Mutating a minibinder against a Klebsiella glycosyltransferase

The target was a glycosyltransferase family 2 protein from Klebsiella.

Target sequence: MNTTSVAIIMPVYNCQDTLDRAIKSVITQTYENWHLYIINDKSVDDLDNILGLYKDNEKISIIYNESNLGAAESRNVGLRLSYENVISFIDSDDSWYPDKLMIQMQSIQKGYDIVISNYRFISSIDNEVIYCKDEVSIDDFLKKKIRVCFSSLVHKRYDGLFFDKIGHEDFLYIYKLLLRHRKVKVEQKLLVDYYDTPGSLSNNKKKAAKWHYALLKKFTAKIK

Starting binder sequence: MKSVEIRLRFKDEDGEEVDVRIYINPKRFNPEMFKRILKYSKLSDKEARALLRALKRRRRRKR

Predicted complex (target, then binder):
């Protein structure tokens, strides 16, 4: 019944305080047919003690980048090396609820290509459940009417799909995925605790406009 | 079972080199992973043969 394997891709950089929580949330999944790819992006904090606990686990592969490549390229390492037919991601500061993969893989088994879920947004000042729209259209996504928590994303593998290096790489990846896979299921269940890492993402309007322009330019080139 | 270390170098979409060390359960180092490594890596003949020998050695010792 639950025979389809899942590649779980976890980019890791200087996350000693949260890494073990993220890994344990994967290990305790009720869906068991997964393999976790941890990509350590040349961290300088004390991760080796934590990673040492898992290095002989048959369901975990640990990959060390020999230079700091960034999260997008680290995920690309995982995409290139994994061979499971279903892809999922988890950031090293996030946590999955125990039934996440079980619920989402049921939708994959029903023929959906892409499965996302509700999530809890947690920051120093905020703790709220984010409810995703039942329907995902490319137009709504481009207008930013739909937000996708990347740690909630599960999708069928599409060979050749990788992250780009132009900023907003999560947005562009999902956009490209929507262009190729159209059967989207939104699980109206809370499946992820998403933690907002202080200082990691710019809210500068000019910088955001520049990134949006770069995305539109790239999109226009692909359709022509 | 103890993990093995594999060193790989490959180029990304922009042609930049990606250099990694992989600690993996020998049962996971199988033909499907080998195909993925070959598809997305630029290995020398020597590196490819070494990787193939490691695959064959690991599988025989597990049987």
């Amino acid at each position: 019944m639950n025979t389809t394997s899942v590649a779980i891709i976890m980019p890791v950089y200087n996350c000693q305080d949260t890494l073990d929580r993220a890994i344990k949330s994967v290990i305790t999944q009720t869906y068991e047919n997964w393999h976790l790819y941890i990509i350590n992006d040349k961290s300088v904090d004390d991760l080796d003690n934590i990673l040492g606990l898992y290095k002989d686990n048959e369901k975990i592969s640990i990959i060390y980048n020999e230079s700091n490549l960034g999260a997008a390229e680290s995920r690309n390492v995982g995409l290139r090396l994994s061979y499971e037919n279903v892809i999922s991601f988890i950031d090293s500061d996030d946590s999955w609820y125990p039934d996440k993969l079980m619920i989402q893989m049921q939708s994959i088994q029903k023929g959906y290509d892409i499965v996302i879920s509700n999530y809890r947004f947690i920051s120093s000042i905020d703790n709220e459940v984010i409810y995703c729209k039942d329907e995902v259209s490319i137009d709504d996504f481009l207008k930013k009417k739909i937000r996708v928590c990347f740690s909630s994303l599960v999708h069928k593998r599409y060979d050749g799909l990788f992250f780009d290096k132009i900023g907003h790489e999560d947005f562009l990846y999902i956009y490209k995925l929507l262009l190729r896979h159209r059967k989207v299921k939104v699980e109206q269940k809370l499946l992820v605790d998403y933690y907002d890492t202080p200082g990691s993402l710019s809210n500068n309007k000019k910088k955001a406009a520049k990134w949006h322009y770069a995305l539109l330019k790239k999109f226009t080139a692909k359709i022509k | 079972m103890k993990s093995v270390e594999i060193r790989l170098r490959f180029k990304d979409e922009d042609g930049e080199e990606v250099d990694v060390r992989i600690y993996i359960n020998p049962k996971r180092f199988n033909p499907e992973m080998f195909k993925r490594i070959l598809k997305y890596s630029k290995l020398s003949d020597k590196e490819a043969r070494a990787l193939l020998r490691a695959l064959k050695r690991r599988r025989r010792r597990k049987r």

All structures and binding outcomes here came from computational prediction, and none was measured in an experiment.

The first candidate carried F10L, and its predicted interaction was far stronger than that of the starting binder. On the binder's first strand, F10 had rested against the target's R80, whereas leucine settled against V77 and L81 on the same target helix. The smaller, branched side chain probably fitted this hydrophobic patch better than a flat ring. This became the parent sequence.

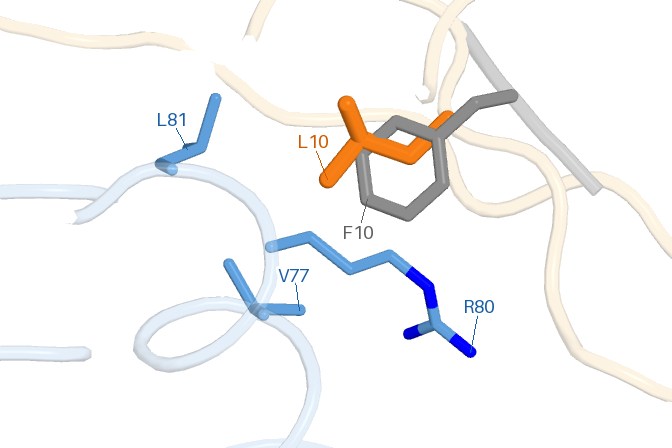
F10L beside target V77, R80 and L81, with the old side chain in gray, the new one in orange and target residues in blue. These views use one predicted model apiece and draw its polar contacts as dashes; only those that persist from model to model count as bonds in the text.

Next came E32F and I37Y, with no effect on affinity expected. Both lay in the binder's first helix. F32 leaned on the target's Y83 as glutamate had, and Y37 reached target L81, which isoleucine had only grazed. The added aromatic bulk brought no evident benefit, and the parent was kept.

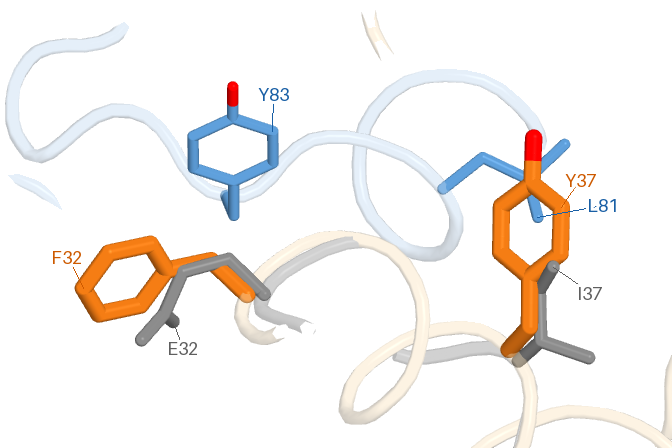
E32F and I37Y with target L81 and Y83.

According to the prediction, L10H, V18L, R21K and Y23V together made the binder no better or worse at holding the target. H10 lost touch with target V77 and L81, but position 18, on the second strand, moved from target L69 onto that pair, perhaps compensating. K21 gave up arginine's salt bridge to target E66, while K21 and V23 retained the backbone hydrogen bonds to target Y64 and I62. The parent stayed.

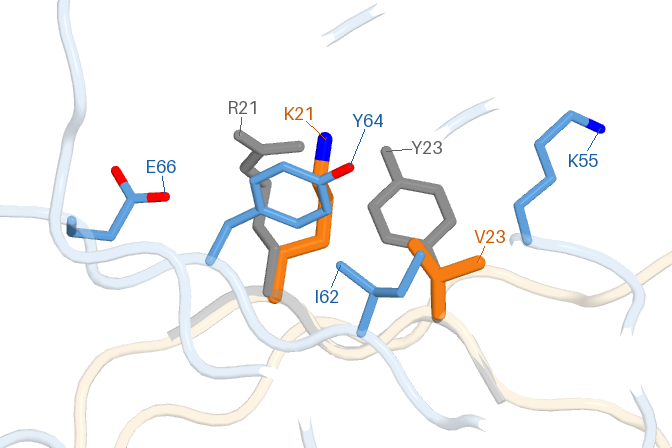
R21K and Y23V with target K55, I62, Y64 and E66.

One would expect the next candidate, with E13V and R36W, to bind more weakly than the parent. In the first helix, R36 had hydrogen-bonded to the backbone of target L79, R80 and S82 and formed a salt bridge with D159. Tryptophan merely brushed target Y83. In the loop between the binder's strands, V13 exchanged glutamate's salt bridge to target R80 and contact with F162 for contacts with E73 and K165. Either loss could have been responsible, and both mutations were dropped.

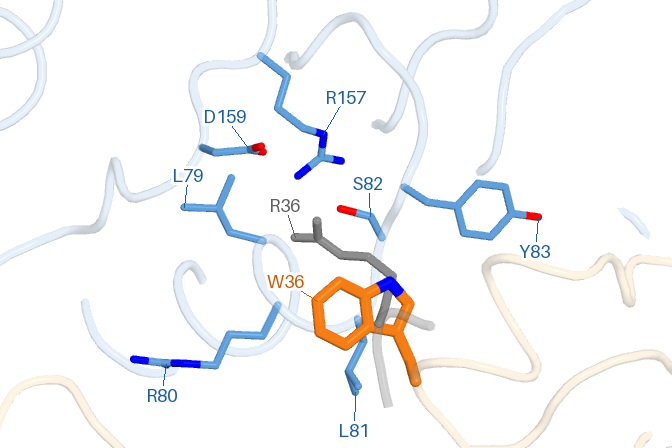
R36W with target L79, R80, L81, S82, Y83, R157 and D159.

With Y23F alone, predicted binding stayed put. Phenylalanine preserved the backbone hydrogen bond to target I62 and the contact with Y64, suggesting that the hydroxyl contributed little. The parent was unchanged.

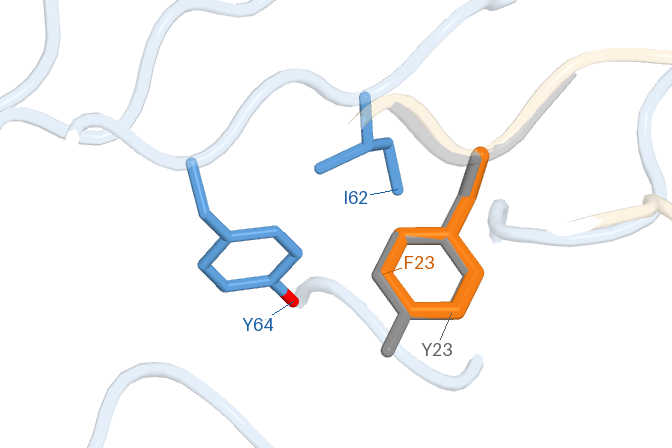
Y23F with target I62 and Y64.

Following R21T, Y23F, N25H and R28H, computed affinity increased over the parent. In the loop after the second strand, H28 kept arginine's hydrogen bonds to target H35, Y37 and Y83 and replaced the salt bridge to E84 with a hydrogen bond. H25 extended its position's contact with target E58 to N57. On the strand, T21 hydrogen-bonded to target E66 in place of a salt bridge, and F23 also touched target K55. Compact polar side chains may have suited these sites, but no mutation could be credited individually, and Y23F alone had been neutral. All four were carried forward.

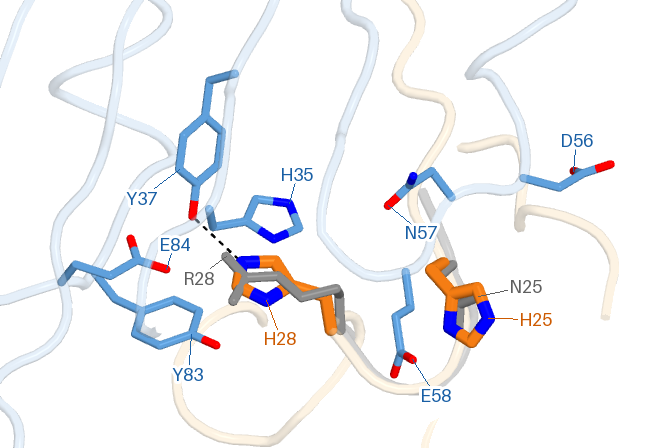
R28H and N25H with target H35, Y37, D56, N57, E58, Y83 and E84.

The candidate with D19P and E32K gained strength over the parent in the model. On the second strand, P19 retained aspartate's contact and backbone hydrogen bond with target E66, which proline can accept through its carbonyl. K32 still lay against target Y83, and binder V18 lost contact with target L69. These contacts did not explain the gain. Removing negative charge near the acidic E66, or stiffening the strand, may have helped. Both mutations entered the parent sequence.

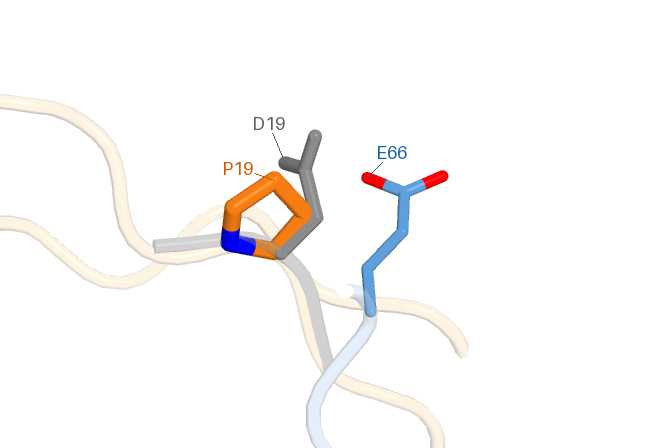
D19P with target E66.

For E17L, no effect on affinity was expected. Neither glutamate nor leucine at this second-strand position made lasting contact with the target, and the mutation was not kept.

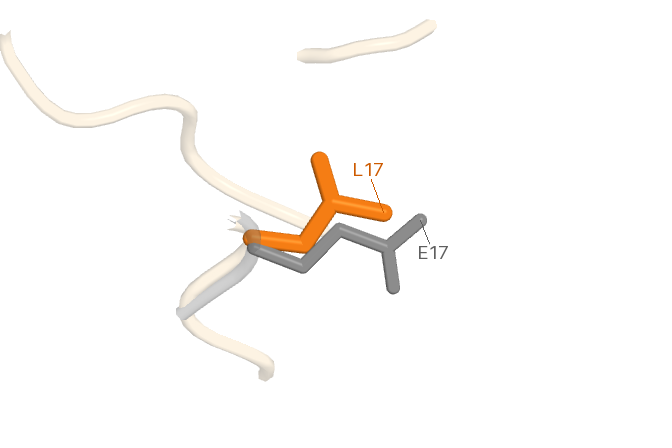
E17L, with no target residue close enough to be drawn.

The combination of K11M, E13W, D14E and R36H was predicted to make the binder worse at holding the target. W13 lost the salt bridge to target R80 and the contact with F162. H36 retained the hydrogen bonds to the target backbone but lost the salt bridge to D159. M11 gained a backbone hydrogen bond to target R80, and E14 still paired with target K165. The lost charge pairs were plausible causes, though their effects could not be separated. The parent was retained.

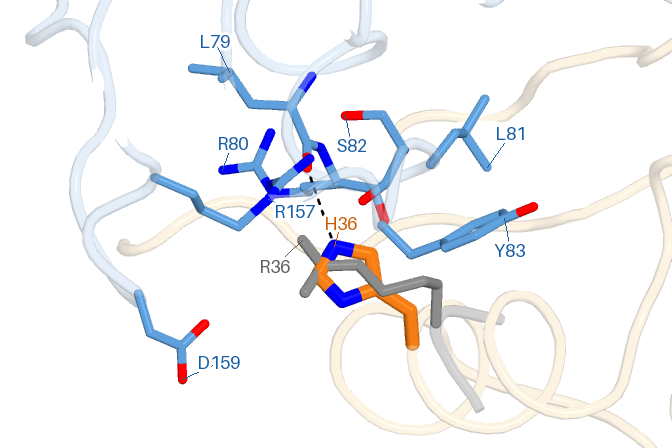
R36H with target L79, R80, L81, S82, Y83, R157 and D159.

The S3V candidate would be expected to bind just as tightly as the parent. Near the binder's N-terminus, serine had made a backbone hydrogen bond to target D56, whereas valine only skimmed K55 and D56. This peripheral bond seemed dispensable, and the parent stood.

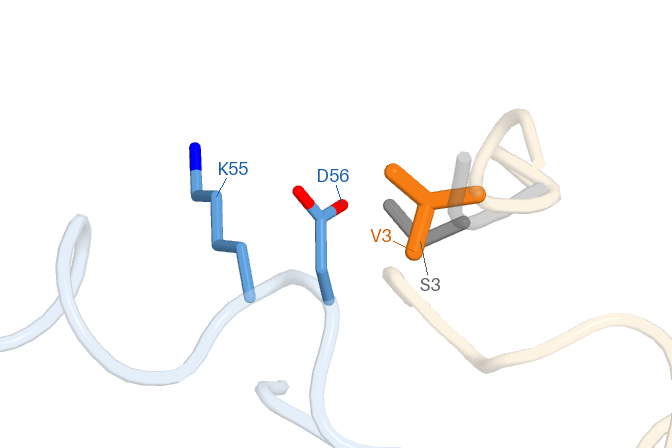
S3V with target K55 and D56.

When K2N, V20I, I24V and R36K were made together, modelled binding held level. K36 kept hydrogen bonds to the backbone of target L79 and S82, but neither it nor binder K39 paired with target D159. Those salt bridges therefore appeared nonessential, which pointed more toward position 13 in the earlier decline with H36. I20 added target N65 to valine's contacts with I63 and V77, while positions 2 and 24 remained marginal to the interface. None of the mutations was kept.

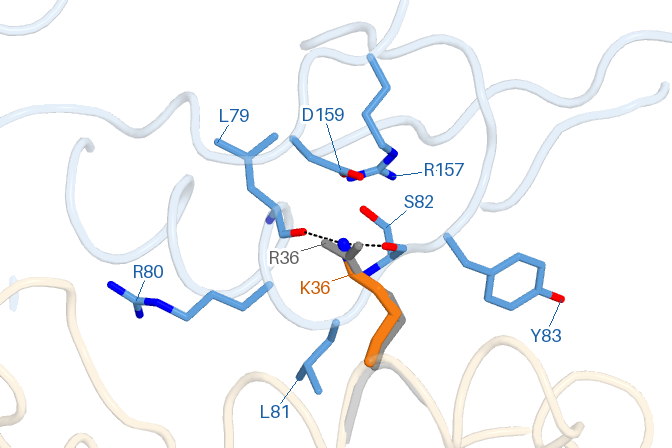
R36K with target L79, R80, L81, S82, Y83, R157 and D159.

After D14E and I24V, predicted affinity was maintained. The longer E14 lost the loop's aspartate salt bridge to target K165, although binder D12 still supplied one, which may have sufficed. V24, like isoleucine, hardly reached target S61. The parent was again retained.

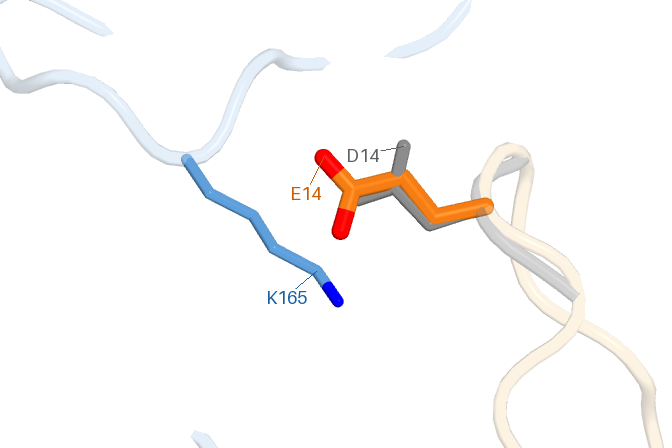
D14E with target K165.

The candidate carrying M33F and A54L kept the computed strength of the parent. In the first helix, F33 added target L81 to methionine's contact with Y83, while position 54, in the second helix, stayed clear of the target. Extra bulk near L81 again brought no apparent gain, and neither mutation was adopted.

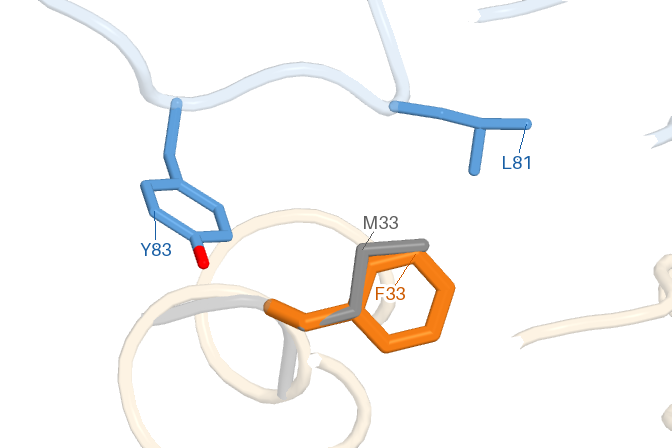
M33F with target L81 and Y83.

For K11Q, V20F, T21A and K32L, the predicted effect on affinity was detrimental. F20 kept valine's contacts with target I63 and V77 and spread onto L81, while binder L10 lost contact with V77. The ring may have crowded the leucine. A21 preserved the backbone bond to target Y64, L32 still touched target Y83, and Q11, like lysine, only grazed target R80. The cause was not isolated, and the set was discarded.

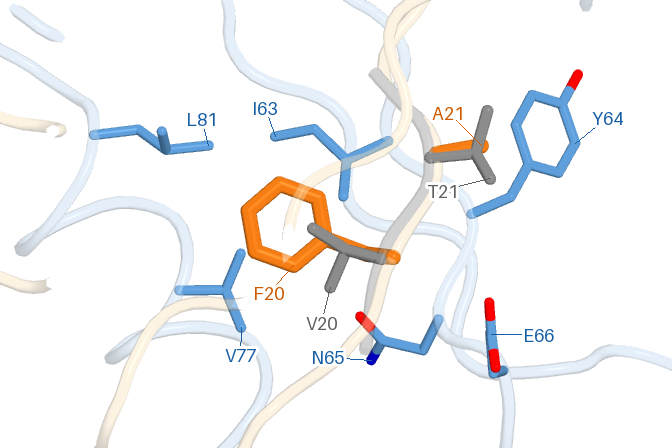
V20F and T21A with target I63, Y64, N65, E66, V77 and L81.

According to the prediction, K11P, D12G, F23L and Y40I left the binder worse at holding the target. P11 gained contact and a backbone hydrogen bond with target R80, but G12 lost aspartate's salt bridge to target K165. Binder E13 and D14 also lost their salt bridges, to target R80 and K165 respectively, suggesting that proline and glycine had reshaped the acidic turn. In the first helix, I40 stayed on target R80 but traded F162 for L81, while L23 retained the contacts with target I62 and Y64. The parent was kept.

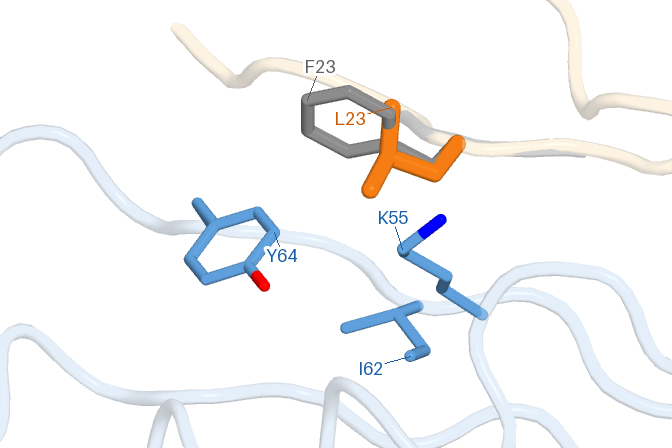
F23L with target K55, I62 and Y64.

The best design thus carried F10L, D19P, R21T, Y23F, N25H, R28H and E32K. It was predicted to bind far better than the starting binder, with a confidently modelled interface.

Final binder sequence: MKSVEIRLRLKDEDGEEVPVTIFIHPKHFNPKMFKRILKYSKLSDKEARALLRALKRRRRRKR

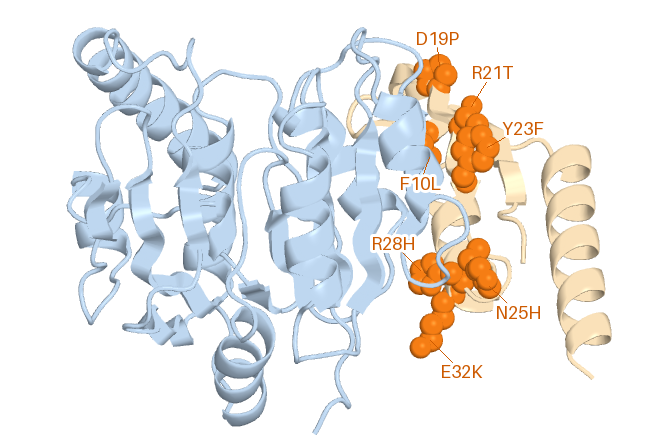
The whole final complex, with the target in pale blue, the binder in pale orange and the side chains that differ from the start as orange spheres.

Overall, the predictions favored a binder strand paired through positions 19, 21 and 23 with the backbone of target E66, Y64 and I62, where several side chains were tolerated. Beside it, the target's I63, V77 and L81 suited medium-sized aliphatic residues at binder positions 10, 20 and 22. Leucine at 10 gave the only gain traceable to a single mutation. Histidines at binder positions 25 and 28, facing target E58 and the polar groups around Y83, belonged to an improved combination, as did P19 with K32.

The predictions also favored an acidic turn at binder positions 12 to 14 facing target R80 and K165, since every candidate that lost the salt bridge from E13 to R80 fared worse. Binder position 36 suited arginine or lysine, long donors able to reach the target backbone at L79 and S82. Changes to avoid, though seen only in combinations, were hydrophobic residues at 13, proline and glycine at 11 and 12, phenylalanine at 20 and tryptophan at 36.